RimI from Halovenus and a 79-residue minibinder: residue-by-residue notes

The surface covered here is a mostly helical face of ribosomal protein S18 acetylase RimI from Halovenus, with a loop near the end of the chain at its edge. All structures and binding outcomes below come from computation; none of them has been measured.

Target sequence: MSVEIREATPADASEIAAVAEEAWHEVHAPIIGKQRTEAFLTRYYDTESLREVIDSDGWSAHVADAGDELAGFVSGGPDDERPDLFYLNRIYLRRAYWGNGIGSRLLGAFERDVATRGYGEMSLRVMVENDRAVQFYKRNGFERHEKLYDEEVGTDSYVYVKELDGA
Starting minibinder: MTEEEKILLAAKETAEAGEGIEEYGEALDKYLSKLEQREADSLWFELFLTIMASPNKEGAEKLINKVRKVFKKNFPPPR

This is the structural model for those sequences.
């Protein structure tokens, strides 16, 4: 598949919301149920909120552009309390684009941008039952830091961390 | 009734009526200012279930959109 990795723009917001909706129903709903999935999407993935986040100076967002649709996206932002830490908030692909290295290309673009901004460490949360994502982060150099109960989604999550120094 | 139970009952009634959305939002805003993040996250789910169960689908949509904005104001997404 011919896919271009590029910076997100506010014009991408509605397609990013669509990618997120598809990914949440495919990946997270089997773990946490349809109602919590819908509740989370309703809270955070409206087009207006995404447009604002993409347009903010501290945020990093990239898309995988397949030409006629977005295949996926990655986004995140700085931690308010840890000035050297950048949070990987979301990385999602539509199922049709899995297994082609696109996720690693999105992550690579994100990591390069974060390093260019001067951050030395990245962190993320992933549901413990999301085995595909857990293995993806391990293969990409993340290490398990801790496990916590995530009240918002109603399940346990791992905290993974990665140092960017010398990347 | 607890204060939380009152907030949930008012949400149910407001969604069913399709009226009083702004007044509910003001009451919710005041209540959310007293909560910790974990309490707010739990309440969001309960409000979602309560509002979206309404037989008045238009009222539910208006109210959940208002509620989302009030939550965003008081508990902005992690950044």
């Amino acid at each position: 598949m011919s896919v271009e990795i590029r910076e997100a723009t506010p014009a991408d917001a509605s397609e990013i919301a669509a990618v997120a909706e598809e990914a949440w129903h495919e990946v997270h709903a089997p773990i946490i149920g349809k109602q919590r999935t819908e509740a989370f999407l309703t809270r955070y993935y409206d087009t207006e909120s995404l447009r604002e986040v993409i347009d903010s100076d501290g945020w990093s967002a990239h898309v995988a552009d397949a030409g006629d649709e977005l295949a996926g996206f990655v986004s995140g932002g700085p931690d308010d309390e840890r000035p050297d830490l950048f949070y990987l908030n979301r990385i999602y692909l539509r199922r049709a684009y899995w297994g082609n290295g696109i996720g690693s290309r999105l992550l690579g673009a994100f990591e390069r941008d974060v390093a260019t901004r001067g951050y030395g460490e990245m962190s993320l949360r992933v549901m413990v039952e999301n085995d595909r994502a857990v293995q993806f982060y391990k293969r990409n150099g993340f290490e398990r830091h801790e496990k916590l109960y995530d009240e918002e989604v109603g399940t346990d999550s791992y905290v993974y961390v990665k140092e960017l120094d010398g990347a | 009734m607890t204060e939380e139970e009152k907030i949930l009952l008012a949400a149910k009634e407001t969604a069913e009526a399709g009226e009083g959305i702004e007044e509910y939002g003001e009451a919710l805003d005041k209540y959310l200012s007293k909560l910790e993040q974990r309490e707010a996250d739990s309440l969001w789910f309960e409000l979602f279930l309560t509002i979206m169960a309404s037989p008045n689908k238009e009222g539910a949509e208006k109210l959940i959109n208002k509620v989302r904005k009030v939550f965003k104001k008081n508990f902005p997404p992690p950044r």

On the target, Q35, R36, E38, A39, T42 and R43 form a helical strip that mixes greasy patches with charge. D46, S49 and E52 continue it on one side, and the acidic loop residues E151 and E152 lie on the other. The binder answers with two helices. From helix 3, F45, F48 and L49 pack on the strip, W44 packs there too and hydrogen-bonds to the backbone of A39, and R38 and D41 reach E151 and R43. From helix 4, R68 pairs with D46 and K72 with E52. The C-terminal tail lies nearby, with P77 against Y44. This design is the first running best.

The first mutant is F48H/F71Q/K72T/P78R. In the running best, F48 packs on E38, A39 and T42, F71 only grazes R43, K72 hydrogen-bonds to S49 and forms a salt bridge with E52, and P78 just reaches W59. Predicted binding is essentially unchanged, so the running best stays. H48 keeps the F48 contacts and adds a hydrogen bond to T42, Q71 packs on R43, T72 hydrogen-bonds to R43, and R78 packs on Y87. The likely reading is that these new polar contacts offset the lost K72 salt bridge.

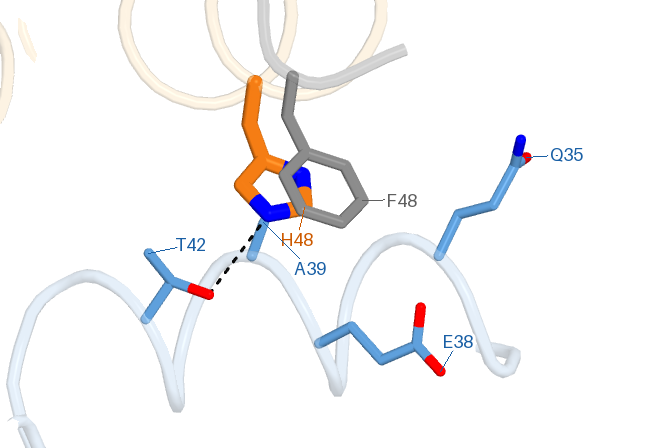
F48H beside target residues Q35, E38, A39 and T42, with the old side chain gray, the new one orange and the target blue. In every panel, a dashed line is a polar contact in that particular model; the text goes by what most predictions agree on, which may be fewer bonds.

F45L/F48L/F71Y/K72M changes two phenylalanines that cover the strip, F45 on Q35, R36 and A39 and F48 on E38, A39 and T42, along with F71 and the K72 that pairs with E52. Predicted affinity is much lower, and the running best is kept. The model finds no reliable placement for this mutant, so there are no new contacts to read. A plausible cause is the loss of two aromatic rings and a positive charge together, though the four changes can't be separated.

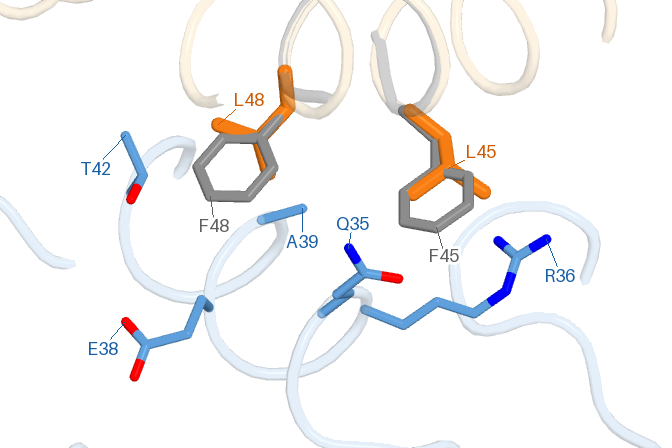
F45L and F48L laid onto the earlier design's pose, near Q35, R36, E38, A39 and T42.

Y24H/R38K pairs a helix 2 residue that has no steady target contact with R38, which packs on E151 and forms a salt bridge with it. Predicted binding is unchanged, and the running best stands. K38 now only just reaches E151, and W44 no longer packs on A39. Lysine keeps the positive charge facing an acidic residue, which may be why so little is lost.

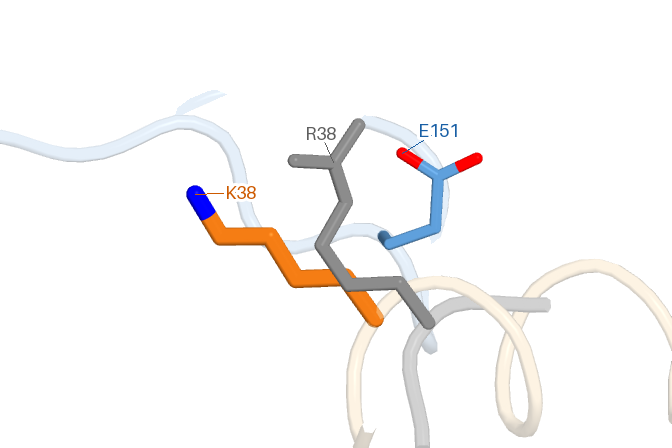
R38K next to target residue E151.

F48Y/L49H alters two neighbors on helix 3: F48, over E38, A39 and T42, and L49, which packs on Q35. Predicted affinity is lower, so neither change is carried forward. Y48 and H49 touch the same residues as before, while W44 loses its packing on A39 and R79 picks up D79. One possible reason is that both changes bring polar groups into a packed, partly greasy area.

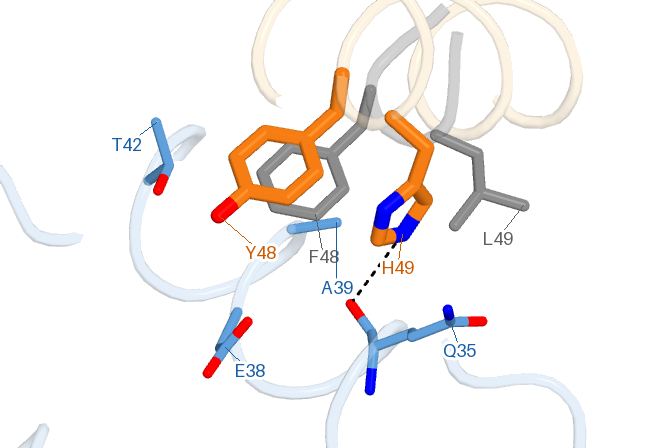
F48Y and L49H near Q35, E38, A39 and T42.

L49Y/R68E/K72E/R79K touches four positions. L49 packs on Q35, R68 packs on R43 and D46 with a salt bridge to D46, K72 pairs with E52 and hydrogen-bonds to S49, and R79 grazes W59, P78 and D80 of the target. Predicted binding is greatly reduced, and the running best remains. No dependable pose comes out. Glutamates at 68 and 72 would put negative charge where D46 and E52 already supply it, so repulsion is a reasonable suspect.

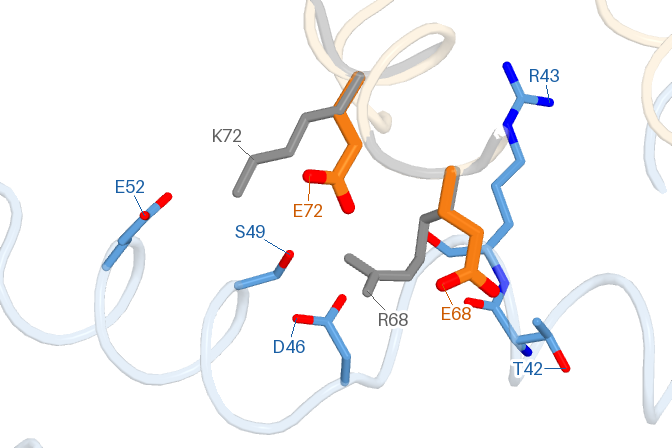
R68E and K72E laid onto the earlier design's pose, near T42, R43, D46, S49 and E52.

Y24H/Y31F stays on helix 2, where neither tyrosine has a steady contact with the target. Predicted affinity is about the same, and the running best does not move. H24 and F31 make no steady contact either, which fits positions away from the interface.

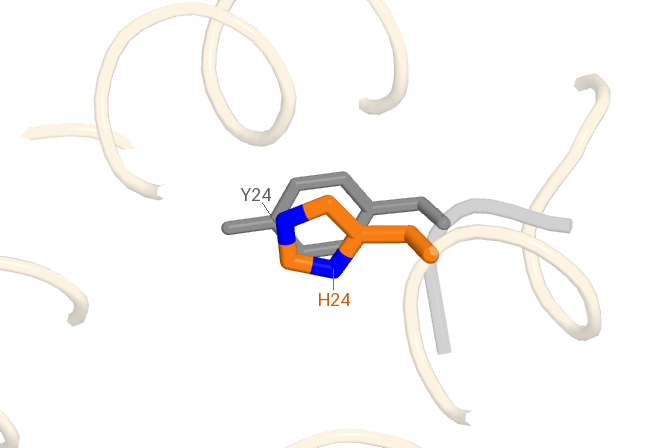
Y24H, with no target residue close enough to be drawn.

A17S/N65D changes one residue on helix 1 and one on helix 4, both without steady target contacts. Predicted binding is again unchanged, leaving the running best in place. S17 and D65 also touch nothing steadily, so a flat result is unsurprising.

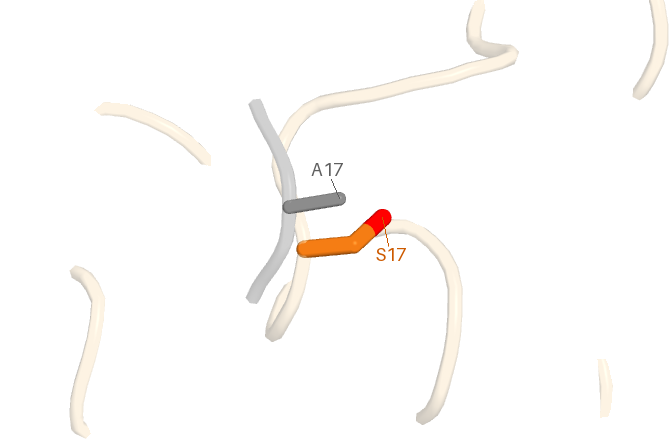
A17S, with no target residue close enough to be drawn.

R38N/D41Q/F48M/L49K rewrites much of the contact face of helix 3. R38 pairs with E151; D41 pairs with R43 and packs on E152 despite the like charge; F48 covers E38, A39 and T42; L49 packs on Q35. Predicted affinity is far lower, and the mutant is dropped. The model has no trustworthy pose for it. The changes remove both charges that form salt bridges from helix 3, as well as an aromatic ring, which may together be too much to lose.

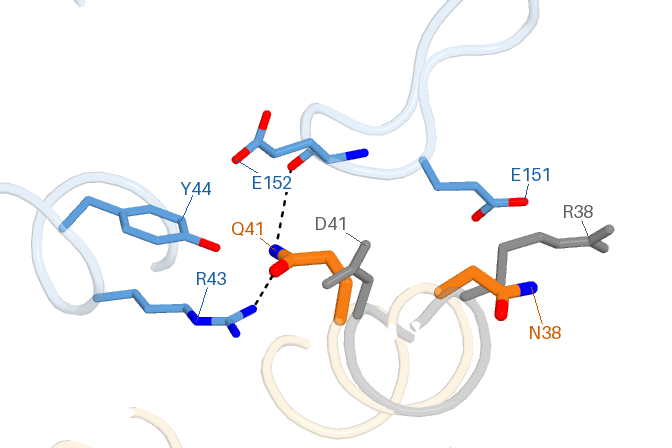
R38N and D41Q near R43, Y44, E151 and E152.

R38Q/W44F/L49Q/R79Y starts from R38 on E151, W44 packed on A39, T42 and R43 with its hydrogen bond to the A39 backbone, L49 on Q35, and R79 at the edge of W59, P78 and D80. Predicted binding drops sharply, so the running best holds. Q38 barely reaches E151, F44 keeps A39 and R43 but loses T42 and the hydrogen bond, Q49 hydrogen-bonds to Q35, and Y79 packs on W59. Phenylalanine cannot make tryptophan's side-chain hydrogen bond, a likely part of the loss, but the other changes are not ruled out.

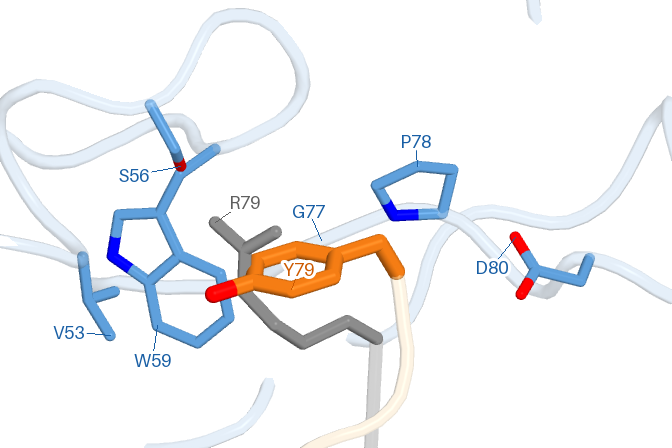
R79Y near V53, S56, W59, G77, P78 and D80.

L9E/P77K combines a helix 1 residue with no steady target contact and P77, which packs on Y44 from the tail. Predicted affinity is higher, and this mutant becomes the running best, with both changes carried forward. K77 forms a salt bridge with D79. Around it, P78 packs on V53 and makes a backbone hydrogen bond to N89, and R79 packs on F40. A lysine facing an aspartate is a sensible source of the gain, though L9E was not tested apart from it.

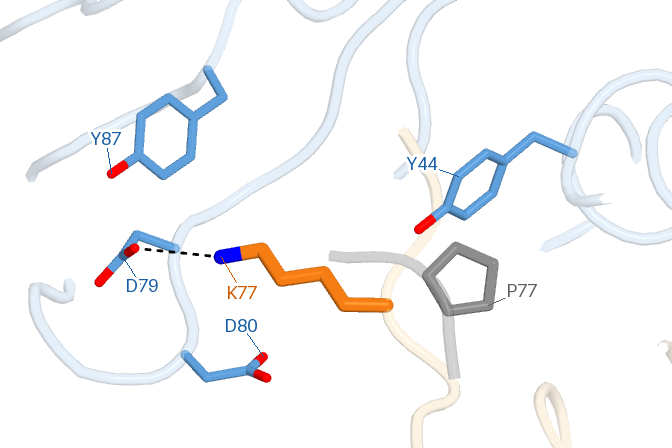
P77K near Y44, D79, D80 and Y87.

R38K/N65D, now on the new background, changes R38, which still packs on E151 and pairs with it, and N65, which has no steady contact. Predicted binding is unchanged, and the running best stays. K38 still packs on E151, consistent with a similar, positively charged side chain doing the same job.

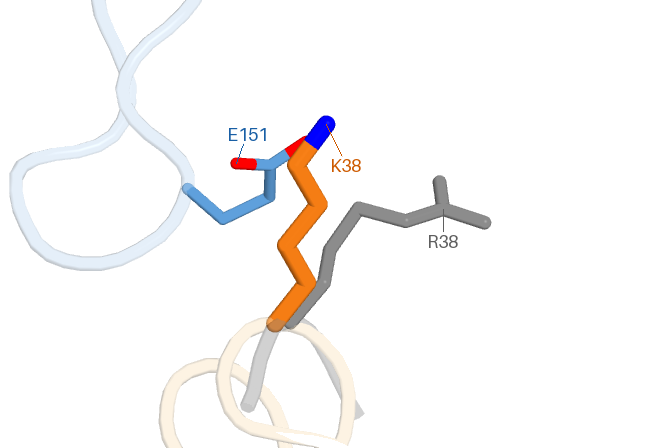
R38K next to target residue E151.

K69R/F71E works on helix 4, where K69 grazes E48 and F71 grazes R43. Predicted affinity is much lower, and the running best is retained. E71 does gain a salt bridge with R43, and R68 hydrogen-bonds to the T42 backbone. However, R69 loses E48, R38 no longer packs on E151, P78 loses its backbone hydrogen bond to N89, and R79 leaves F40. The losses elsewhere may outweigh the new salt bridge; why these changes cause them isn't clear from the contacts.

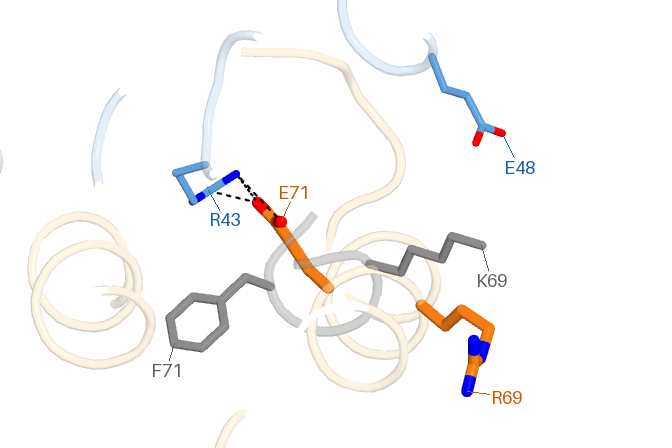
K69R and F71E near R43 and E48.

D41Y/R79Y replaces two charged residues. D41 pairs with R43 and packs on E152. R79, in this background, packs on F40 and Y44, forms salt bridges with D150 and E152, and makes backbone hydrogen bonds to Y45 and R90, with R90 and R125 nearby as like charges. Predicted binding is reduced, so neither change is kept. Y41 packs on E151 and E152, and Y79 on Y44, Y45 and W59, but P78 loses its backbone hydrogen bond to N89. The new packing probably doesn't make up for the lost salt bridges.

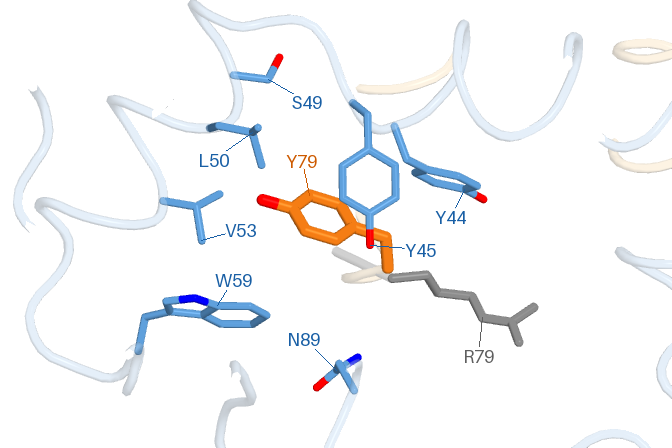
R79Y near Y44, Y45, S49, L50, V53, W59 and N89.

F48R/R79L again involves F48, on E38, A39 and T42, and R79, with its salt bridges to D150 and E152. Predicted affinity falls a long way, and the running best is unchanged. No pose can be relied on here. Leucine cannot pair with the acidic residues, and arginine puts a charge in place of an aromatic ring; either could be responsible.

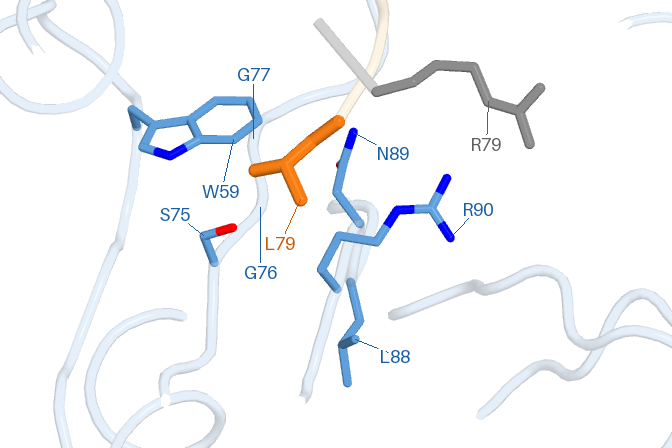
R79L laid onto the earlier design's pose, near W59, S75, G76, G77, L88, N89 and R90.

A17S/R38K/E46K/K62E brings together R38, on E151, and three positions with no steady target contact. Predicted binding is improved, and all four changes enter the running best. K38 packs on E151, while S17, K46 and E62 still touch nothing steadily. The contacts don't explain the gain. R38K gave no gain in two earlier pairs, nor did A17S in one, so E46K, K62E or the combination may matter.

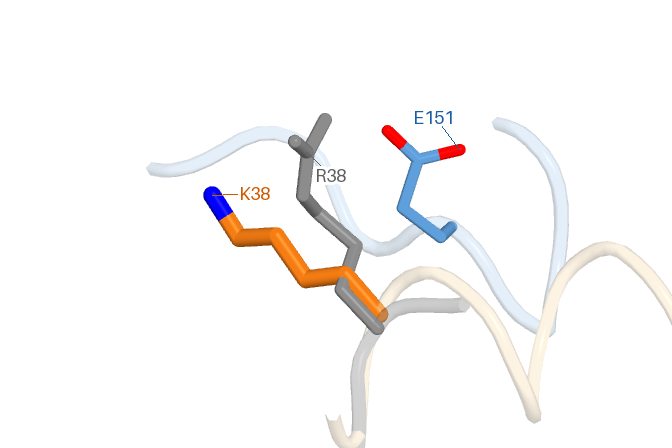
R38K next to target residue E151.

That last mutant is the best design overall, with a predicted affinity far higher than the starting design's and a confidently modelled interface. It carries L9E, A17S, R38K, E46K, K62E and P77K.

Final design: MTEEEKILEAAKETAESGEGIEEYGEALDKYLSKLEQKEADSLWFKLFLTIMASPNKEGAEELINKVRKVFKKNFPKPR

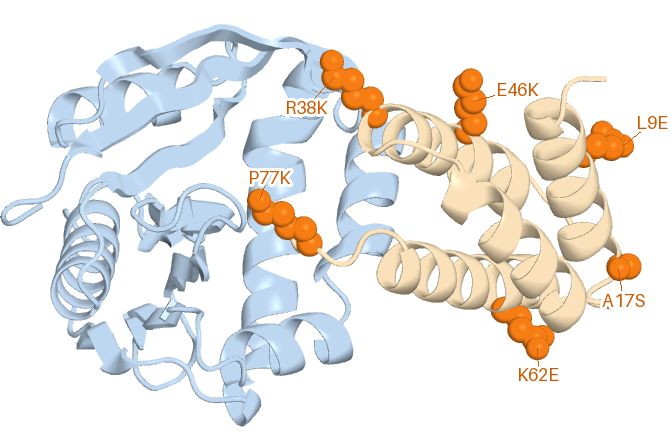
The whole final complex, target pale blue and binder pale orange, with the side chains that differ from the start as orange spheres.

What the predictions favor is an aromatic and greasy center framed by matched charges. W44, F45, F48 and L49 cover the strip from Q35 to R43. Position 44 seems to want a tryptophan that can both pack and hydrogen-bond, and position 48 an aromatic side chain: histidine is tolerated in one mutant, while leucine, methionine, arginine and even tyrosine appear only in mutants that lose. Position 38 wants a positive charge near E151, and lysine serves as well as arginine. D41 suits R43, and both mutants that remove its charge do worse. R68 and K72 suit D46 and E52, where glutamate is best avoided; threonine at 72 is tolerated in one mutant. In the tail, P78 and R79 carry contacts in the final model, and every mutant that changes R79 loses, always alongside other changes. Lysine at 77 comes with a gain, but its salt bridge to D79 is absent from the final modelled interface, so its direct role is uncertain. Positions that don't touch the target mostly look neutral, yet some may still matter in ways the contacts don't show.